Q: What surface does this 87-residue minibinder cover on its target, a DUF1877 domain-containing protein from Gordonia?

The target sequence is: MGLLAVYLGVPPDADERLGDLDPDGVVDFVEGLLEGGAPSVDVDKAWDGLHFLLTGTSASTPIEDDALSEAVVGVYEFESDDFLGLTPTADLPRVIAALEAVDIDARLSSADFSAFHAAELYPNIWTDDRAALESMLRAAFGDLLAVHRLCLADGLDLLVSIY

The starting binder is: MRTDRERYYPLLIREKIYYWAEAGDEFGRFLRRLIEGVKGFRGLLRRLRDLRRRDPERFEELLRRVRFEDEEIEFIKREIEKLEREQ

Structure prediction before any mutation:
Amino acid sequence: MGLLAVYLGVPPDADERLGDLDPDGVVDFVEGLLEGGAPSVDVDKAWDGLHFLLTGTSASTPIEDDALSEAVVGVYEFESDDFLGLTPTADLPRVIAALEAVDIDARLSSADFSAFHAAELYPNIWTDDRAALESMLRAAFGDLLAVHRLCLADGLDLLVSIY
Amino acid sequence: MRTDRERYYPLLIREKIYYWAEAGDEFGRFLRRLIEGVKGFRGLLRRLRDLRRRDPERFEELLRRVRFEDEEIEFIKREIEKLEREQ
């Protein structure tokens, strides 16, 4: 039980059908892609903390024209009941460049998790053991970068679904 | 029709409710029961609709304790009304 972020690689023609979906059809569409074997990464509940680590704000208030915000929530957002973001293949090089410029160890060592707690970032864990929080965020960052690289290499668009 | 700000409300509303559902207190336990088995925002709306029908005082308490802004409350109530019209 929880709000989980899944990142999926899709052929560009497959995501064209997203414009025709009813607003309540996104979850079934994404689950169908996963069942069909779409390459994917599950960053679990780490998405809001990762966004805050990279940008200083919650993912529920994405930052326009910020490549690190876009890395977490996508370049474009669909109008739907459930969150769905898209990073087209053409945008992947610049988003990857931004991710690669991050010194993740330096970011984690200087992170103030009391600020994460004060911001009420989902999930309600930010007073837990620091080493565990760092490990979770480091793994999520690595998975995020890896899925972006995979999509670029294979000519895929990248979807992010939070449900 | 949703405004640009309201585009993120389904996620924001779920995030706020799910955040407090993870608390160890009685309100957290109530929220965990409320959201058990929920898929997506429409599923949450059905639970909120049912709560409002069954126990309107508890529905209003939920809105207050989660600390939804007035605009978010208005959005939730409007979305419930849209859901009821679809029946």

A: Its first helix lies across target Leu3, Trp47, Phe83 and Tyr122, a hydrophobic patch bordered by loops bearing acidic residues. The structures and binding outcomes here are all computer predictions, with nothing measured.

Q: Each trial edits the best binder so far, the parent sequence. What does L11F+R14A+I35A+F41S do?

A: It is predicted to be harmful. Binder Phe11 reaches more of the patch and Ser41 adds a hydrogen bond to target Asp82, but Ala14 gives up the salt bridge to that aspartate, and Ala35 only grazes target Met1. The lost bridge may matter, though the edits are not separated.

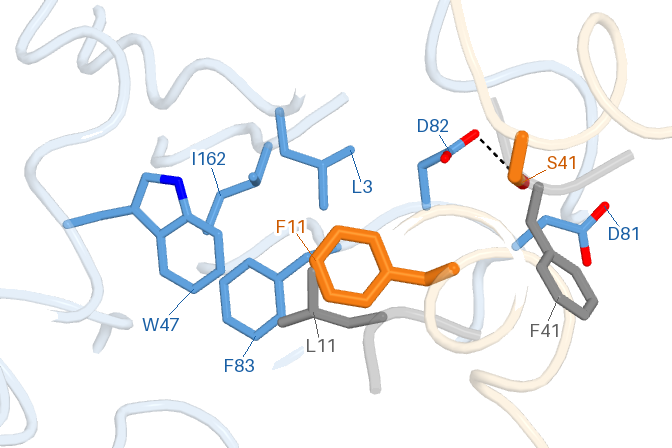
L11F+F41S near target Trp47, Asp82 and Phe83, with old side chains gray, new ones orange and target residues blue. The close-ups each come from a single predicted structure, whose polar contacts are dashed; the text counts only contacts that most of the models share.

Q: What about R2N+P10R+E22Y+K39I?

A: The modelled interface deteriorates sharply. The edits remove the binder's salt bridges from Arg2 to target Asp81, Glu22 to target Lys45 and Lys39 to target Glu31. The variant cannot be placed reliably, so its new contacts are unknown.

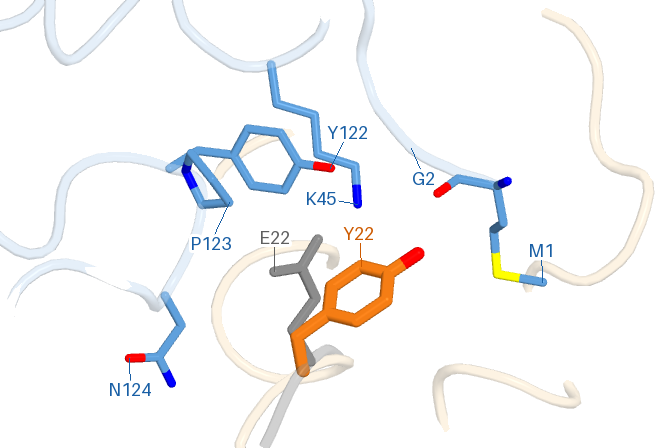
E22Y, laid onto the parent's pose, near target Lys45, Tyr122 and Asn124.

Q: And R2A+L12M+Y18L+R67M?

A: This is predicted to be very damaging, again without a dependable binding position. In the parent sequence, Tyr18 rests against target Gly2, Leu3 and Tyr122, Leu12 meets target Ser60, and the arginines pair with target Asp81 and Glu120. Losing the ring and those charges together plausibly costs too much.

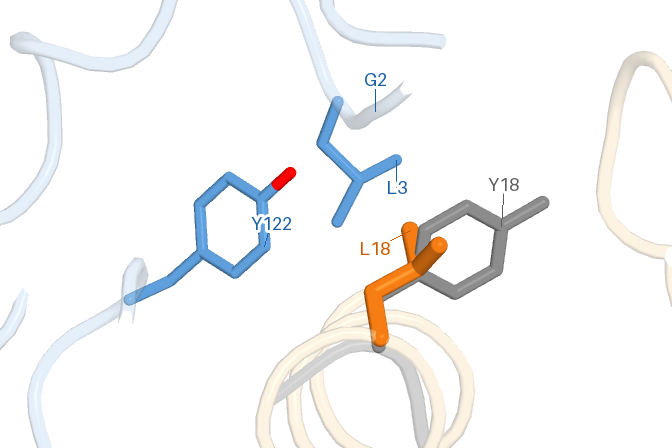
Y18L beside target Gly2, Leu3 and Tyr122.

Q: How does E22M+I35W+K39Y+G40T fare?

A: It is predicted to be strongly harmful. Binder Met22 touches target Pro123 but loses glutamate's links to target Lys45, Tyr122 and Asn124. Binder Tyr39 forfeits the bridge to target Glu31 and, like Trp35 and Thr40, hardly reaches the surface. Polar contacts seem to be traded for little packing.

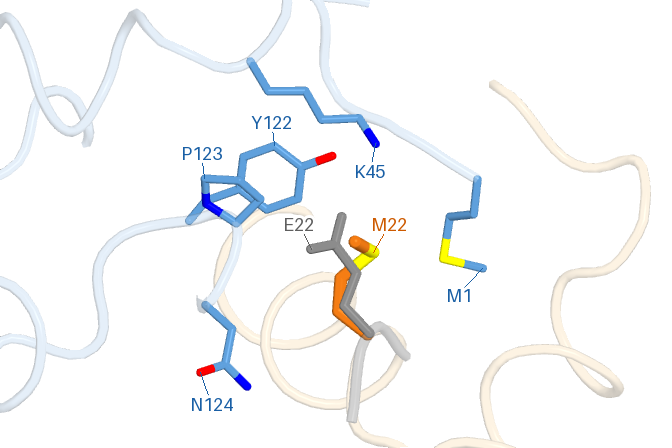
E22M among target Lys45, Tyr122, Pro123 and Asn124.

Q: What happens with Y8L+Y19G+F41D+R67H?

A: The modelled interface deteriorates greatly, leaving no trustworthy pose. The binder loses the Tyr8 ring from target Pro62, Glu77 and Phe83, and the Tyr19 ring from the target loop spanning Glu120 to Asn124. It also gives up Arg67's salt bridge and gains an acid where Phe41 meets target Asp81. Any of these could contribute.

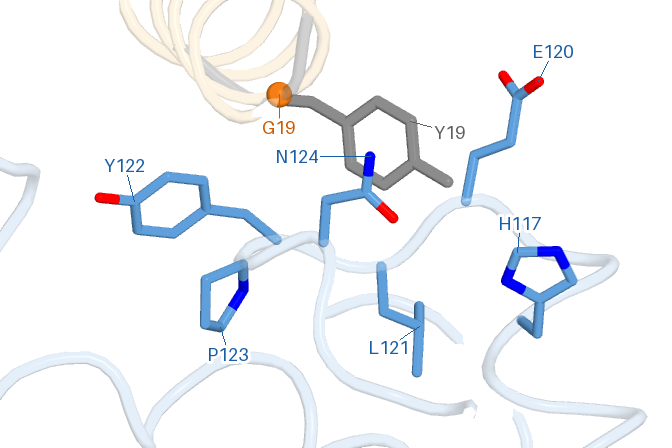
Y19G, laid onto the parent's pose, by target Glu120 through Asn124.

Q: What does L12A do?

A: It is predicted to be helpful and is carried forward. Leucine presses against target Ser60, whereas alanine only brushes it. The backbone of binder Phe41 and Arg42 gains hydrogen bonds to target Asp81, although binder Arg2 and Lys39 lose their salt bridges. Perhaps the smaller side chain lets the binder settle differently.

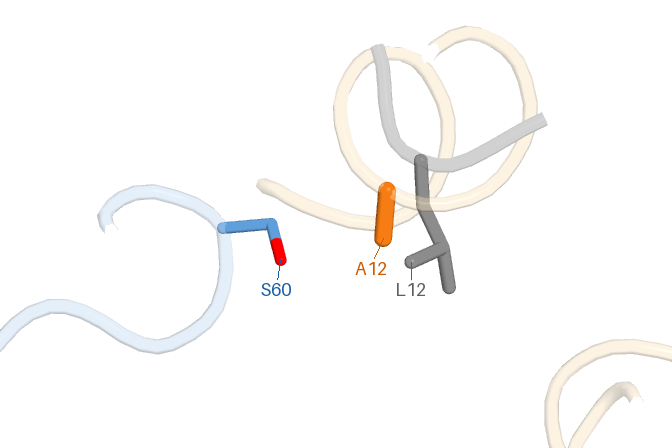
L12A next to target Ser60.

Q: And E15M+A23S?

A: The modelled interface improves, and both edits join the parent sequence. Binder Glu15, in the first helix, sits close to the like charge of target Asp48. Methionine gives up its hydrogen bonds but nestles among target Leu3, Trp47, Asp48, Ser60 and Tyr122. Less repulsion and better packing are likely reasons, since binder position 23 scarcely meets target Asn124 either way, but neither edit is isolated.

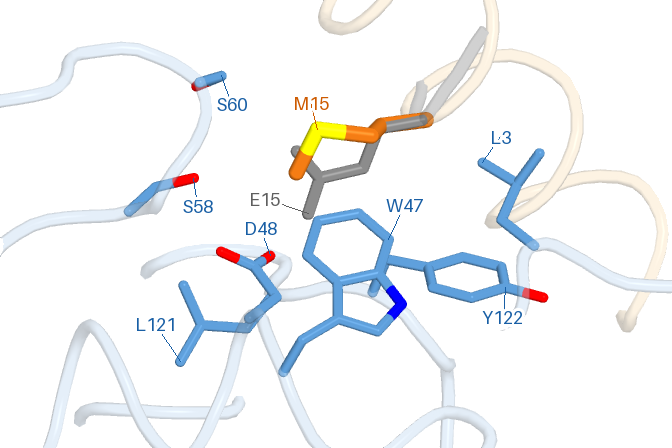
E15M among target Leu3, Trp47, Asp48, Ser60 and Tyr122.

Q: What comes of Y19M+F41H?

A: The pair is predicted to be damaging. Binder Met19 loses tyrosine's contact with target Leu121 and Pro123 and its hydrogen bond to target Asn124. Binder His41 keeps the backbone bonds to target Asp81, which suggests the missing ring at 19 is the larger problem.

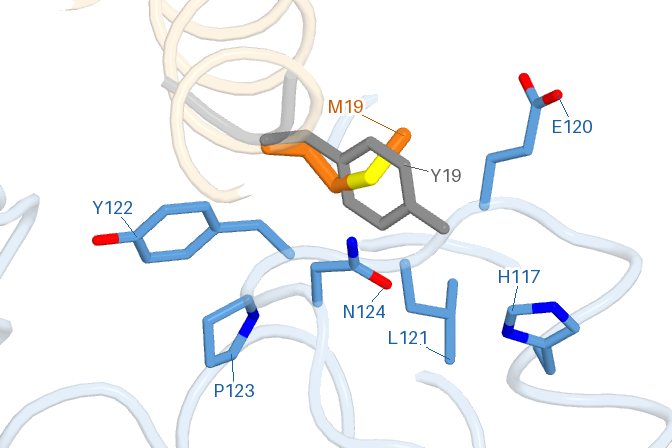
Y19M alongside target Glu120 through Asn124.

Q: How about L11F+R14V+Y19F+R67W?

A: This is predicted to be severely harmful. Binder Phe11 and Phe19 keep their predecessors' neighbours, though the hydrogen bond to target Asn124 goes. Binder Val14 and Trp67 still touch the target but cannot form the arginines' salt bridges to its Asp82 and Glu120.

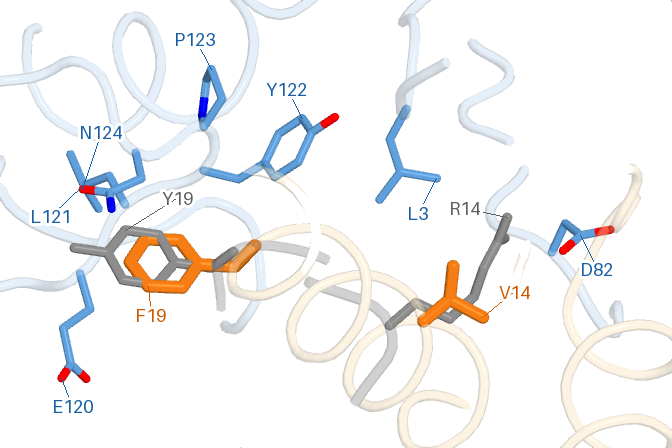
Y19F+R14V with target Leu3, Asp82 and Glu120 through Asn124.

Q: What does R14V do alone?

A: The modelled interface deteriorates sharply, so this edit could account for much of the previous result. Valine still meets target Leu3, but the bridge to target Asp82 disappears. Binder Leu11 also loses target Trp47, and binder Met15 loses target Tyr122. Arginine appears to supply both a charge partner and support for the helix's seating.

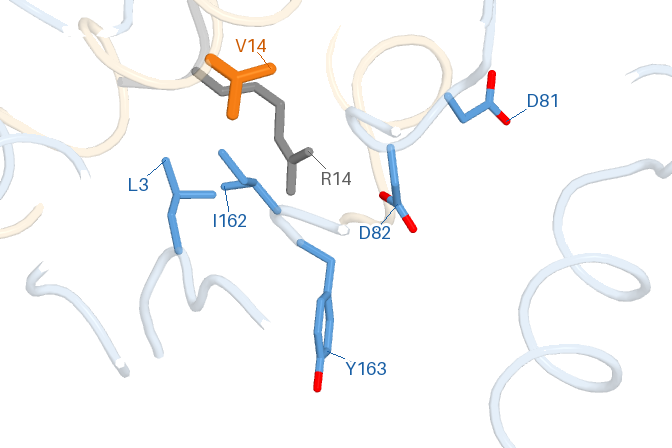
R14V near target Leu3 and Asp82.

Q: And M1G+R2H+D4R+P10Q?

A: The set is predicted to be advantageous and enters the parent sequence. None of these binder positions has a steady target contact beforehand. Now His2 hydrogen-bonds to target Glu79 and Arg4 forms a salt bridge with target Glu77, while Gly1 and Gln10 skim the surface. Hydrogen-bond donors and positive charge plausibly suit this acidic edge, though the credit belongs to the group.

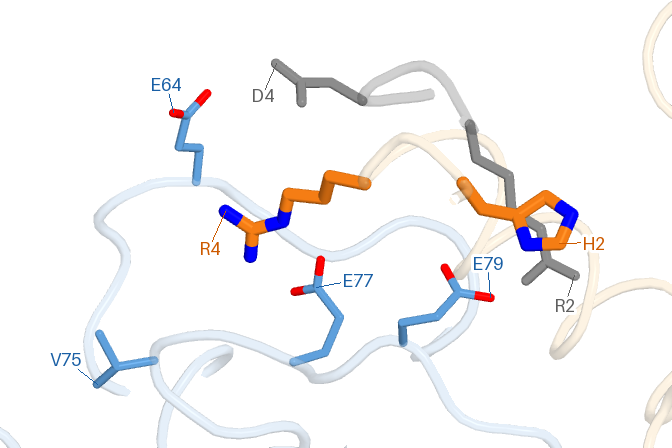
R2H+D4R beside target Glu77 and Glu79.

Q: What is the effect of M15F?

A: It is predicted to be highly damaging. Phenylalanine retains target Trp47, Ser60 and Tyr122 but loses methionine's contact with target Leu3 and Asp48. Being hydrophobic seems insufficient here: a flexible chain may fit where a rigid ring cannot.

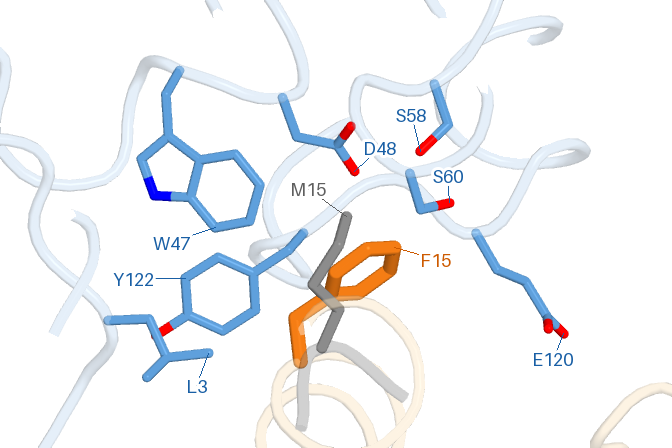
M15F amid target Leu3, Trp47, Asp48, Ser60 and Tyr122.

Q: And Y19W?

A: This is predicted to be tolerated, with no clear gain, so tyrosine stays. Tryptophan reaches target His117 and loses packing against target Leu121 and Tyr122, while its hydrogen bond goes to the Leu121 backbone instead of Asn124. Another aromatic donor apparently serves this loop about equally well.

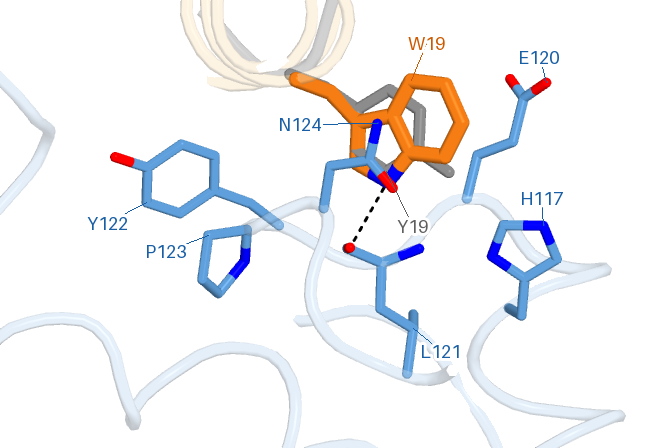
Y19W by target His117 and Glu120 through Asn124.

Q: What about F41I+R42G?

A: The pair is predicted to be harmless, leaving the parent sequence as it is. Both positions, in the binder's third helix, still hydrogen-bond to target Asp81 through their backbones, and isoleucine supplies packing there as arginine's is lost. Reliance on the main chain may explain the tolerance.

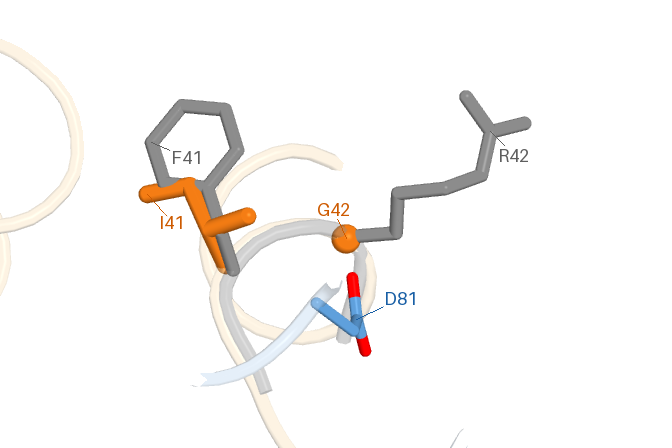
F41I+R42G next to target Asp81.

Q: How does Q10L+R14W turn out?

A: The modelled interface deteriorates. Binder Leu10, like glutamine, makes only glancing contact. Binder Trp14 keeps target Leu3 but loses the bridge to target Asp82, a loss shared by every variant that replaces this arginine.

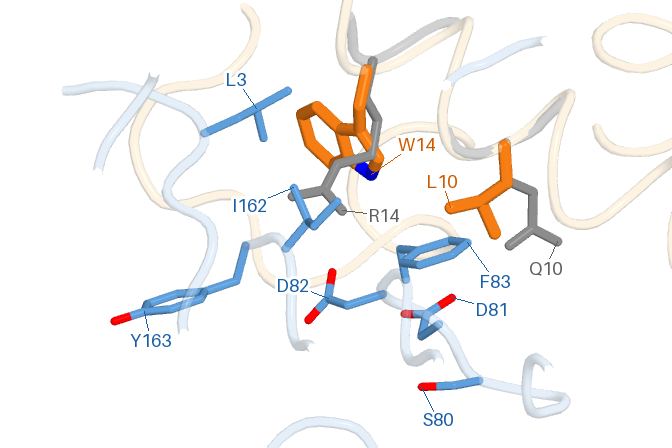
R14W+Q10L near target Leu3 and Ser80 through Phe83.

Q: What does Y8F+Y18F do?

A: It is predicted to be tolerated, about level with the parent sequence, and is not kept. Binder Phe8 retains target Ser60, Pro62, Glu77 and Phe83 and adds Val73. Binder Phe18 still covers target Gly2, Leu3 and Tyr122. Both hydroxyls therefore look dispensable.

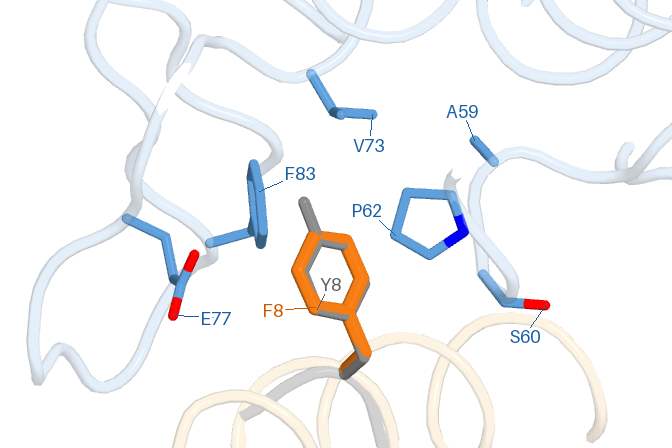
Y8F among target Ser60, Pro62, Val73, Glu77 and Phe83.

Q: And H2Y+E22Q+K39R+G40K?

A: These are predicted to be very harmful together. Binder Gln22 keeps a hydrogen bond to the target Asn124 backbone but loses the bridge to target Lys45, and binder Tyr2 loses histidine's side-chain bond to target Glu79. Binder Lys40 gains contact with target Asp81 and Asp82, while Arg39 stays peripheral. Either lost polar link could matter.

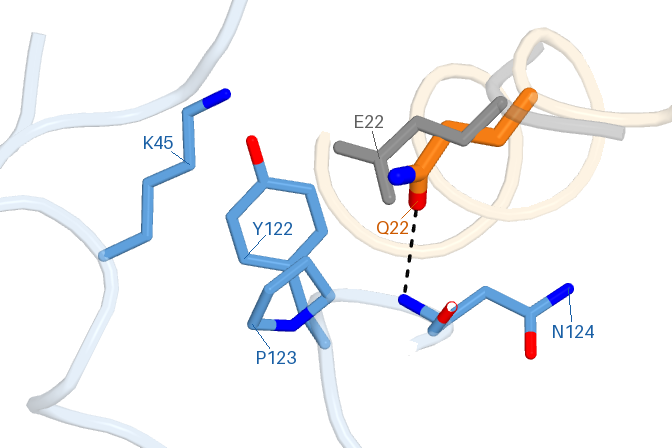
E22Q near target Lys45, Pro123 and Asn124.

Q: Which design comes out best overall?

A: The one carrying M1G+R2H+D4R+P10Q+L12A+E15M+A23S. Its modelled interface is confident and improves greatly on the start.

Its sequence is: GHTRRERYYQLAIRMKIYYWAESGDEFGRFLRRLIEGVKGFRGLLRRLRDLRRRDPERFEELLRRVRFEDEEIEFIKREIEKLEREQ

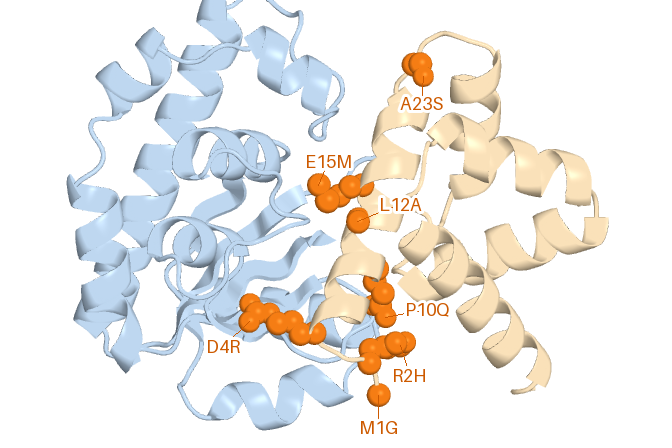
The whole final complex, with the target pale blue, the binder pale orange and side chains that differ from the start as orange spheres.

Q: What does this target want from a binder?

A: The predictions favor a first helix with a nonpolar face and charged partners around it. Single edits give the clearest evidence: small alanine at binder position 12, Arg14 facing target Asp82, and flexible Met15 in preference to phenylalanine beside target Trp47. Binder Leu11 covers target Phe83 and Ile162. Rings at binder positions 8 and 18 need no hydroxyl, while 19 accepts tyrosine or tryptophan.

Grouped edits more tentatively support binder His2 and Arg4 toward target Glu79 and Glu77, where binder Arg7 also pairs, along with Glu22 toward target Lys45 and Arg67 toward target Glu120. Binder positions 41 and 42 hold target Asp81 largely by backbone and allow other side chains.

The predictions disfavor replacing binder Arg14 or putting a rigid ring at 15 and, less certainly, placing an acid beside target Asp48, removing the ring at binder position 19 or neutralizing binder Glu22.